# Substitutions in an antibody Fv against an SCP-2 family protein

The target is an SCP-2 sterol transfer family protein from Microbulbifer.

Target sequence: MQLPDSVQERLRRIACSYPLARVQFSLPDACDFYVYVKGAPNDLEVVSEFGQTEEPALILVMANHTLSAILDGHLNARHAFLLGDVQYSGNTELAAALAGLFPAQSKEVSGL

Starting Fv, numbered sequentially along each chain: VH: QVQLQESGPGLVKPSETLSLTCTVSGFTVSKQVWHWVRQAPGKGLEWLGVIDQSLTTDYNTPFTSRLTISVDTSKNQFSLKLSSVTAADTAVYYCAREFGFVLQHWGQGTLVTVSS VL: EIVLTQSPDFQSVTPKEKVTITCRASQSVEFLLHWYQQKPDQSPKLLIKHTKKLNSGIPSRFSGSGSGTDFTLTINSLEAEDAATYYCQQSGSTPWTFGQGTKLEIK

A model of the two together, with the target as the first chain:
């Protein structure tokens, strides 16, 4: 499984603060997967793998359409957390940091 | 492979403290979310409480004054203490691991009988 | 606290038949409703998580559906090994609660 390049770039930006943190995505209606960042500070690699990781720092639970809307910029991640569309268990600071990386895009920006 | 094993005295006298330990293998106890659940003989399942990675606990309402859940990282164990027990506390006690708001892994259970 | 009411309490069923067990929550739990199977003298075993997601290793004859307050566990073409007690459980709010259980026996 491979995440969009823009998503990978955002994940690399937080890796210094949350190194090797594995984030589990648990989806009721799609395959589970988890994500982490590895490598040296100037050569970071985003890894995504299907399945469940044994000791995640954070577990995110949401419907697949919620995840897609967040990644596409159609749903603000912070709002999704506050409204309960994304539920989480684990590191609260990491959850907040991830939510801050996924704002909603305006139509003016996405039109180009 | 994940294994959870409850241990402790099978018989406890009324008014004393029930003390159980869950020994964890396959996971680091401090990096998971742990629950206790019990089942009185012939009855349904009753959630007792949880301890998370920050050692924050939440207990079912009837047990808030009697229940303590704690973690021992040096032994890779977590434990249950239930004070002032009565015959109503006779049950099979299960430890369980939460994953994504679900009790994914369960111990085999241990029967505790409260009797004089 | 959220009360989960299962129906029926008990059912005697013939192999190969379709079985439906319902669970009704006193308040919405959205999709945080799970199903467990418990055989005599065994620990509960997770069958279905998050309303409809089959746990790894669970046969596809088991399925879950519903949302909010009304949920269903379905066993299509019952097998003899499915004789057990089934519990729904919610994790939408603490305290976490279980339904009273549904016991299935084979005729």
């Amino acid at each position: 499984m491979q995440l969009p390049d823009s998503v990978q770039e955002r994940l690399r930006r937080i890796a210094c603060s949350y190194p090797l943190a594995r984030v589990q995505f648990s989806l009721p209606d799609a395959c589970d997967f988890y994500v982490y960042v590895k490598g040296a500070p100037n050569d970071l690699e985003v890894v995504s793998e299907f399945g469940q990781t044994e000791e995640p720092a954070l577990i995110l639970v949401m419907a697949n359409h919620t995840l897609s809307a967040i990644l596409d910029g159609h749903l603000n991640a912070r709002h999704a957390f506050l409204l309960g569309d994304v539920q989480y268990s684990g590191n609260t600071e990491l959850a907040a940091a991830l939510a801050g990386l996924f704002p909603a895009q305006s139509k003016e920006v996405s039109g180009l | 492979q994940v294994q959870l094993q409850e241990s402790g005295p099978g018989l406890v006298k009324p008014s004393e403290t029930l003390s159980l330990t869950c020994t964890v293998s396959g996971f680091t106890v401090s990096k998971q979310v742990w629950h206790w659940v019990r089942q009185a003989p012939g009855k349904g399942l009753e959630w007792l409480g949880v301890i998370d990675q920050s050692l924050t606990t939440d207990y079912n309402t009837p047990f808030t004054s009697r229940l303590t859940i704690s973690v021992d990282t040096s032994k890779n164990q977590f434990s249950l203490k239930l004070s002032s027990v009565t015959a109503a506390d006779t049950a099979v006690y299960y430890c369980a691991r939460e994953f994504g708001f679900v009790l994914q892994h369960w111990g085999q259970g241990t029967l505790v009988t409260v009797s004089s | 606290e959220i009360v989960l009411t299962q129906s029926p309490d008990f059912q005697s069923v013939t192999p190969k038949e379709k079985v439906t067990i319902t669970c009704r929550a006193s308040q919405s739990v959205e999709f945080l409703l799970h199903w467990y199977q418990q055989k005599p003298d065994q620990s509960p075993k997770l069958l279905i998580k998050h309303t409809k997601k089959l746990n790894s290793g669970i046969p596809s004859r088991f399925s879950g559906s519903g949302s909010g307050t009304d949920f269903t566990l379905t066993i299509n073409s019952l097998e003899a090994e499915d004789a057990a007690t089934y519990y729904c459980q919610q994790s939408g709010s603490t305290p976490w609660t279980f339904g009273q259980g549904t016991k299935l026996e084979i005729k």

All structures and effects on binding described here are computed rather than measured.

1. The first candidate changes K to E at light position 49, in the framework, where the lysine grazes target D32 and Q52. It is a poorer predicted binder than the starting design, which remains the parent. No reliable bound structure emerges, but a negative charge beside target D32 would plausibly be repelled.

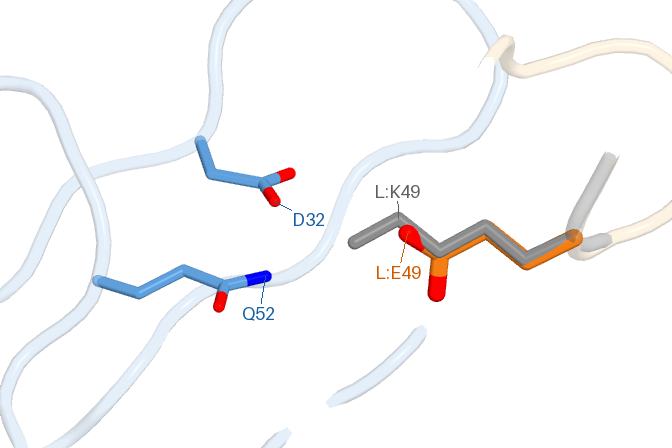
Light K to E at position 49, overlaid on the parent's pose near target D32 and Q52, with the old side chain gray, the new one orange and target residues blue. Throughout, dashed lines are the polar contacts of just the one model drawn; only those that persist from model to model count as bonds in the text.

2. The same lysine, at the fringe of target D32 and Q52, is changed from K to L at light position 49. The calculation disfavors this candidate, and the parent stays. Its placement is uncertain. Since neutral and acidic replacements both fall short, the positive charge may be useful even without close contact.

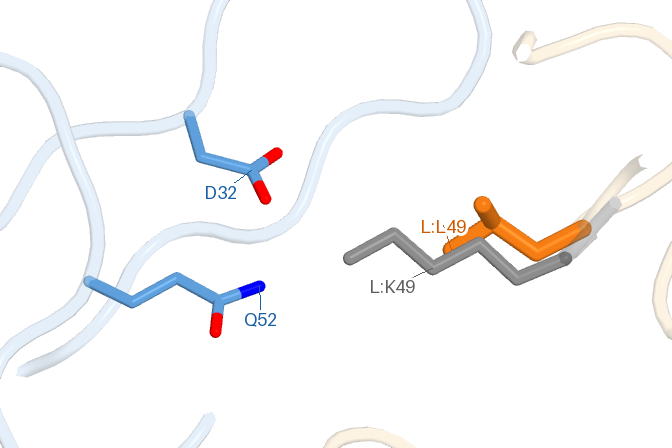
Light K to L at position 49, with target D32 and Q52.

3. In CDR-H3, F to Y at heavy position 99 adds a hydroxyl to a ring lying against target Q24, Q52, P56 and I59. The substitution is expected to enhance affinity greatly, and this candidate becomes the parent. Tyrosine keeps that packing and hydrogen bonds to target Q24 and the backbone of target T53. These bonds probably outweigh the loss of one between heavy Q32 and the target E54 backbone.

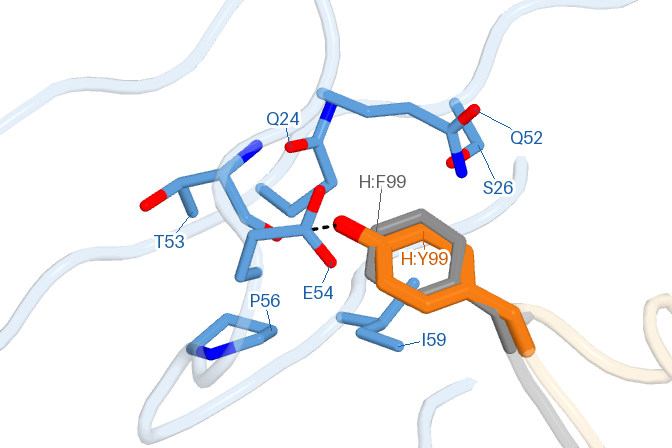
Heavy F to Y at position 99, with target Q24, S26, Q52, T53, E54, P56 and I59.

4. In CDR-L1, F to N at light position 31 replaces a ring resting on target P28, V61 and M62. The result is a much poorer predicted binder and is set aside. The calculation cannot place it with confidence. A small polar amide is probably ill suited to covering this nonpolar patch.

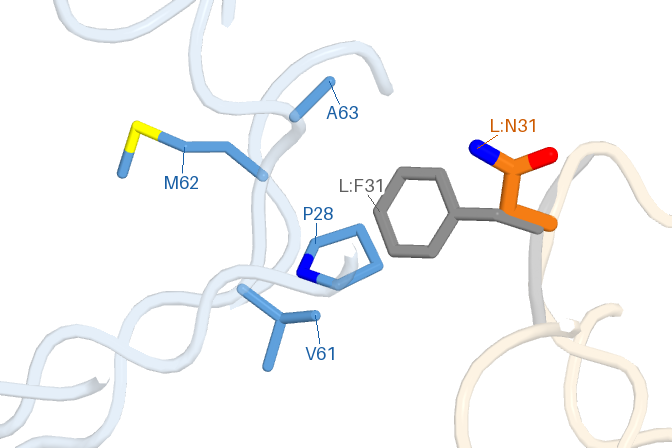
Light F to N at position 31, overlaid on the parent's pose, with target P28, V61, M62 and A63.

5. This candidate changes F to L at light position 31, exchanging the ring on target P28, V61 and M62 for an aliphatic group. Predicted binding is about the same, so the parent is kept. Leucine contacts target P28, M62 and A63, suggesting that the patch does not require an aromatic partner. Elsewhere, heavy K31 gains a salt bridge to target E55 and heavy Q32 bonds to the target E54 backbone, while heavy T28 loses its backbone hydrogen bond to target E55.

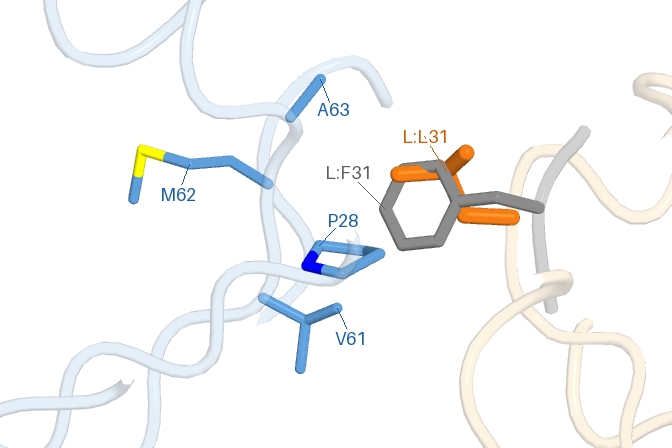
Light F to L at position 31, with target P28, V61, M62 and A63.

6. In CDR-H1, T to I at heavy position 28 alters a residue whose backbone hydrogen bonds to target E55. The change is expected to reduce affinity and is not kept. Isoleucine only brushes target E55 and the bond disappears, although heavy Q32 gains one to the target E54 backbone. A bulkier nonpolar side chain may keep the backbone from settling beside the carboxylate.

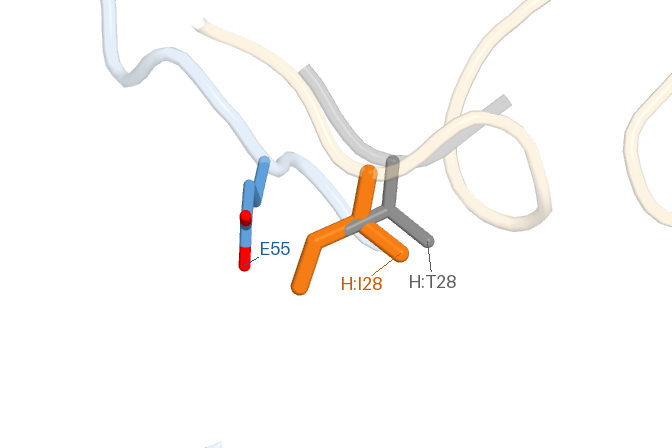
Heavy T to I at position 28, with target E55.

7. Changing Y to G at heavy position 99 removes the side chain that contacts target Q24, Q52, P56 and I59 and hydrogen bonds to target Q24 and T53. The calculation strongly disfavors it, and tyrosine stays. No dependable complex is predicted. Glycine presumably leaves a gap and also makes the loop more flexible.

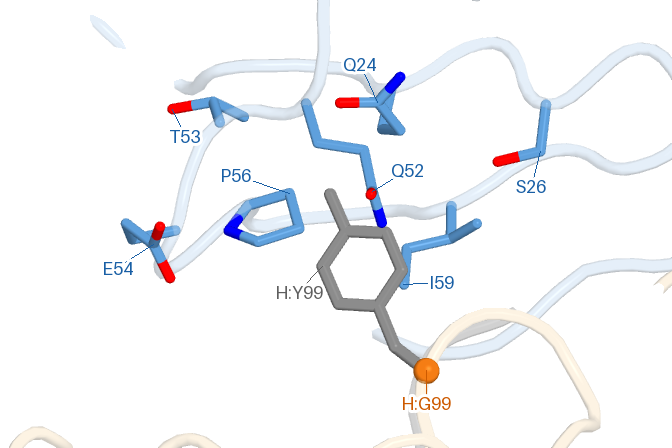
Heavy Y to G at position 99, overlaid on the parent's pose, with target Q24, Q52, T53, P56 and I59 among the residues drawn.

8. Next comes F to E at light position 31, where the ring covers target P28, V61 and M62. This is a far poorer predicted binder, leaving the parent in place. Its binding mode is unresolved, but burying a carboxylate against nonpolar groups would likely strip away its water with little in return.

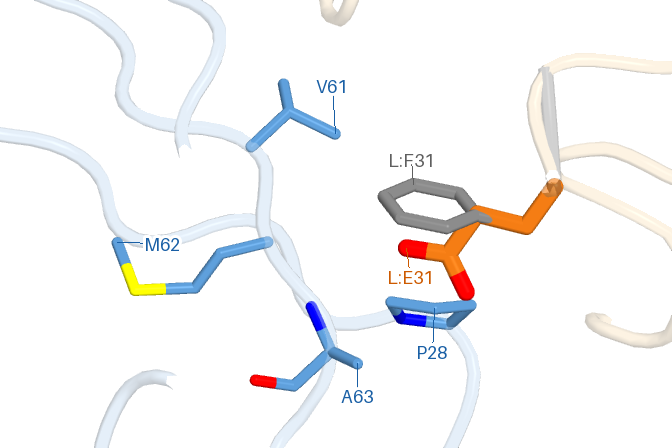
Light F to E at position 31, overlaid on the parent's pose, with target P28, V61, M62 and A63.

9. In CDR-L2, K to W at light position 53 replaces a lysine that hydrogen bonds to the backbone of target L27 and A30 and forms a salt bridge with target D32. A large reduction in affinity is expected, so lysine is retained. The model finds no convincing bound arrangement. A bulky, neutral indole probably cannot serve a site that suits a compact positive group.

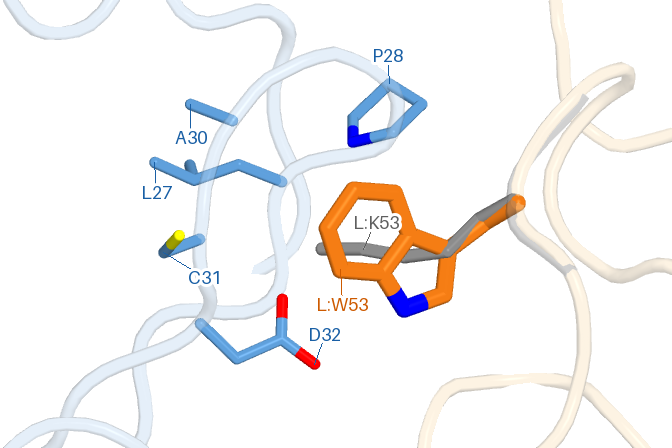
Light K to W at position 53, overlaid on the parent's pose, with target L27, P28, A30, C31 and D32.

10. In CDR-H3, G to A at heavy position 100 adds a methyl where glycine makes only glancing contact with target I59 and V61. The candidate is favored by the calculation and becomes the parent, carrying heavy Y99 with it. Alanine touches target S26, I59 and V61 only faintly, so contacts explain little. It may fill a small space or steady the loop.

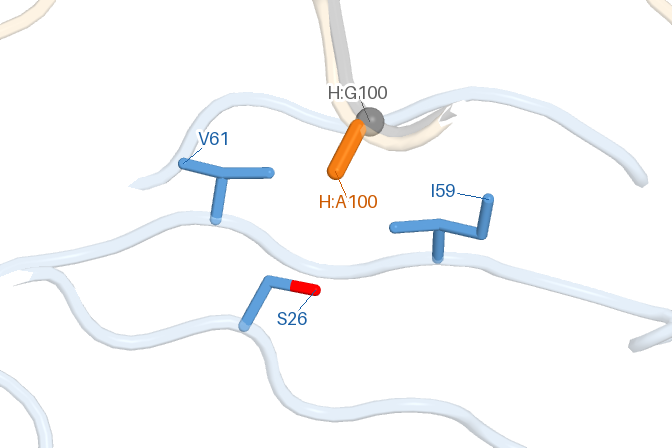
Heavy G to A at position 100, with target S26, I59 and V61.

11. In CDR-H1, K to R at heavy position 31 swaps a lysine that just reaches target E55 in this parent. Predicted affinity is essentially unchanged, and the parent stands. Arginine makes the same marginal contact, suggesting that the shape of the positive group matters little here.

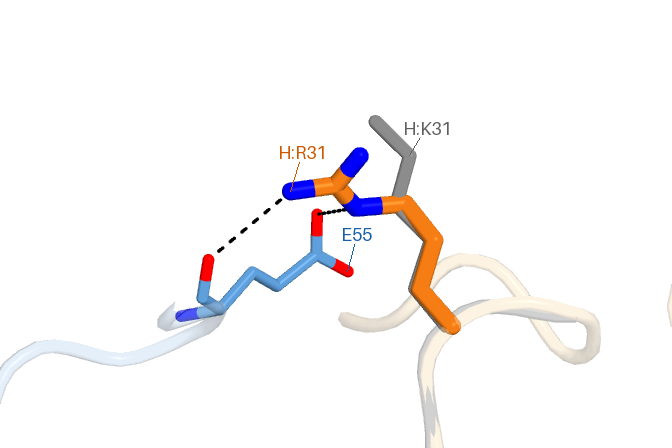
Heavy K to R at position 31, with target E55.

12. The substitution F to I at light position 31 replaces a ring that now lies across target P28, V61, M62 and A63. It is strongly disfavored by the calculation and is dropped. Isoleucine holds only target P28. Heavy F27 and T28 lose their contacts with target E55, although light L32 and H50 gain packing on target Q87 and V61, respectively. Leucine was tolerated in an earlier parent, so shape seems to matter: branching next to the backbone may keep isoleucine from spanning the patch.

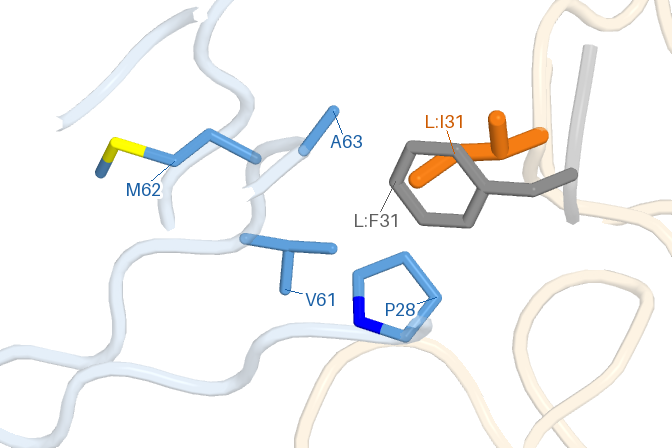
Light F to I at position 31, with target P28, V61, M62 and A63.

13. This candidate carries T to N at heavy position 28, whose backbone hydrogen bonds to target E55. The calculation rates it about level with the parent, and threonine stays. Asparagine preserves the bond, though heavy F27 no longer rests on target E55. Set beside the isoleucine result, this suggests that a small polar side chain suits the position.

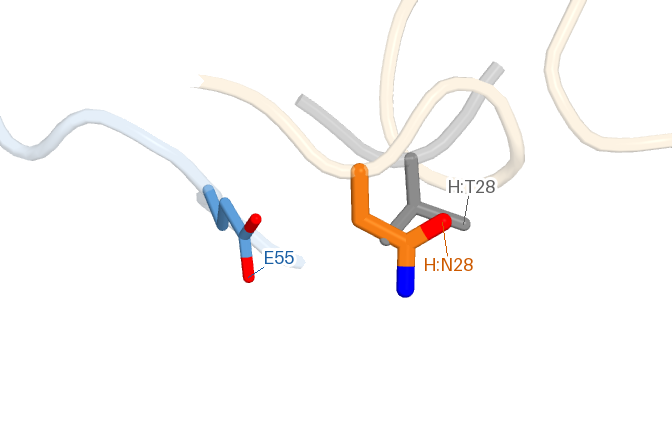
Heavy T to N at position 28, with target E55.

14. Changing K to R at light position 53 replaces the lysine that bonds to the target L27 and A30 backbone, leans on target P28 and pairs with target D32. The candidate is a much poorer predicted binder and is not adopted. Arginine makes all the same contacts, so these do not explain the result. Elsewhere, heavy F27 and T28 lose hold of target E55, while light L32 meets target Q87 and light H50 meets target V61. Accommodating the larger guanidinium may shift the whole Fv.

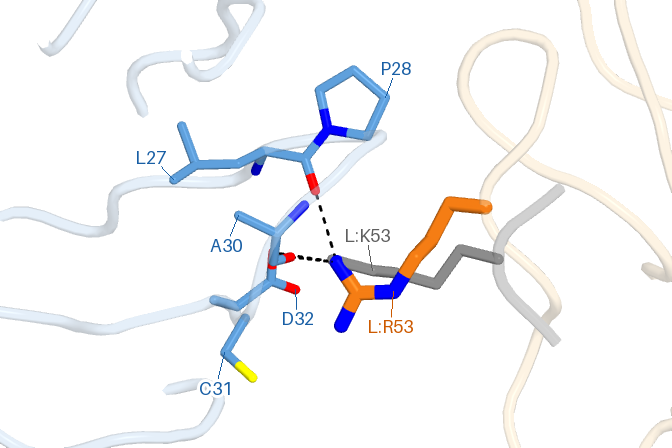
Light K to R at position 53, with target L27, P28, A30, C31 and D32.

15. The substitution A to M at heavy position 100 lengthens a side chain that skims target S26, I59 and V61. It is expected to reduce affinity sharply, and alanine remains. No trustworthy pose results. The space here probably admits a methyl group but is too tight for methionine.

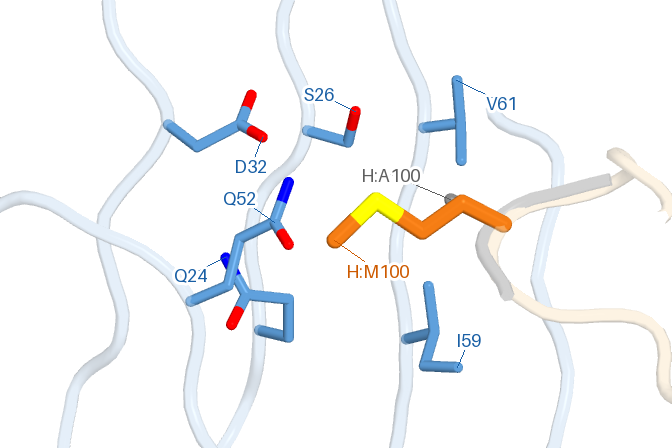
Heavy A to M at position 100, with target Q24, S26, D32, Q52, I59 and V61.

16. In CDR-H1, Q to N at heavy position 32 shortens a residue that, in this parent, hydrogen bonds to the target E54 backbone. This is a better predicted binder and becomes the parent. Asparagine bonds to target E55 instead. The shorter amide may benefit from a charged partner and from having less flexibility to lose on binding.

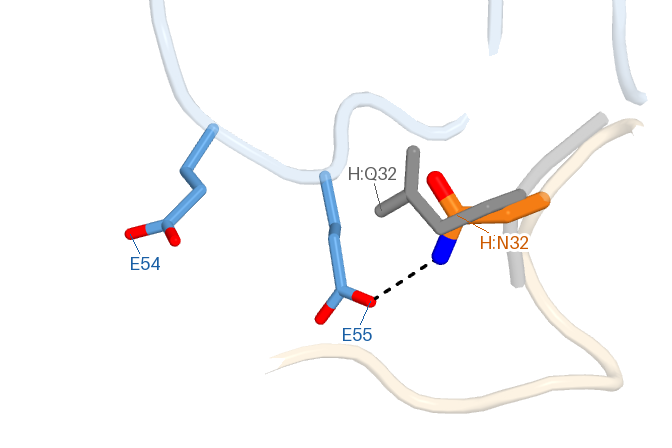
Heavy Q to N at position 32, with target E54 and E55.

17. With Y to H at heavy position 99, a different ring replaces the one that fits against target Q24, Q52, P56 and I59 and bonds to target Q24 and T53. The calculation heavily disfavors it, so the parent is kept. Histidine retains only the packing on target I59. It is probably too short to reach the partners of the tyrosine hydroxyl.

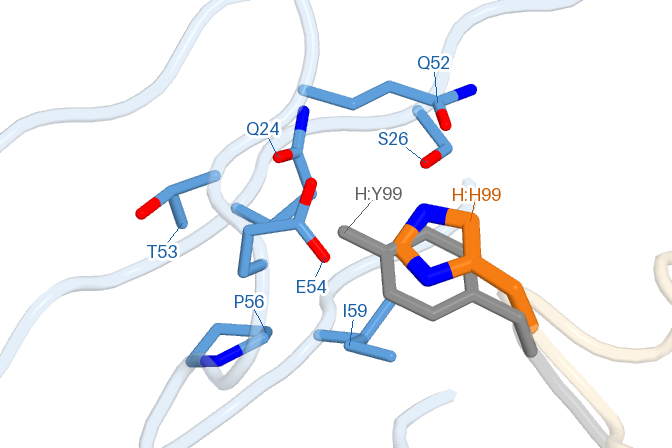
Heavy Y to H at position 99, with target Q24, S26, Q52, T53, E54, P56 and I59.

The best design overall is candidate 16, which combines heavy N32, Y99 and A100 with an unchanged light chain. It is a far better predicted binder than the start, and its interface is modelled with confidence.

Final sequence: VH: QVQLQESGPGLVKPSETLSLTCTVSGFTVSKNVWHWVRQAPGKGLEWLGVIDQSLTTDYNTPFTSRLTISVDTSKNQFSLKLSSVTAADTAVYYCAREYAFVLQHWGQGTLVTVSS VL: EIVLTQSPDFQSVTPKEKVTITCRASQSVEFLLHWYQQKPDQSPKLLIKHTKKLNSGIPSRFSGSGSGTDFTLTINSLEAEDAATYYCQQSGSTPWTFGQGTKLEIK

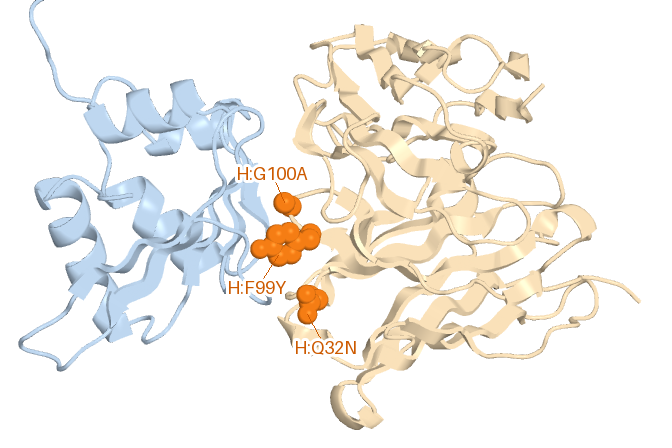
The whole final complex, with the target pale blue, the binder pale orange and side chains that differ from the start as orange spheres.

On the heavy chain, the predictions favor tyrosine at position 99, where it both packs and hydrogen bonds; phenylalanine, histidine and glycine all fall far behind. Heavy position 100 prefers alanine to glycine, and methionine should be avoided. Facing the acidic target E54 and E55, small polar residues are favored: asparagine at heavy 32, and threonine or asparagine over isoleucine at heavy 28. Heavy 31 accepts lysine or arginine.

On the light chain, the predictions favor phenylalanine or leucine at position 31, over the nonpolar patch around target P28 and M62, and weigh strongly against asparagine, glutamate and isoleucine. Near target D32 they favor lysine at light 49 and 53, and at light 53 even arginine is a poor substitute. Heavy F27 and F101 and light H50 and K52 also pack against the target in the final model, but they were never varied, so their preferences remain untested.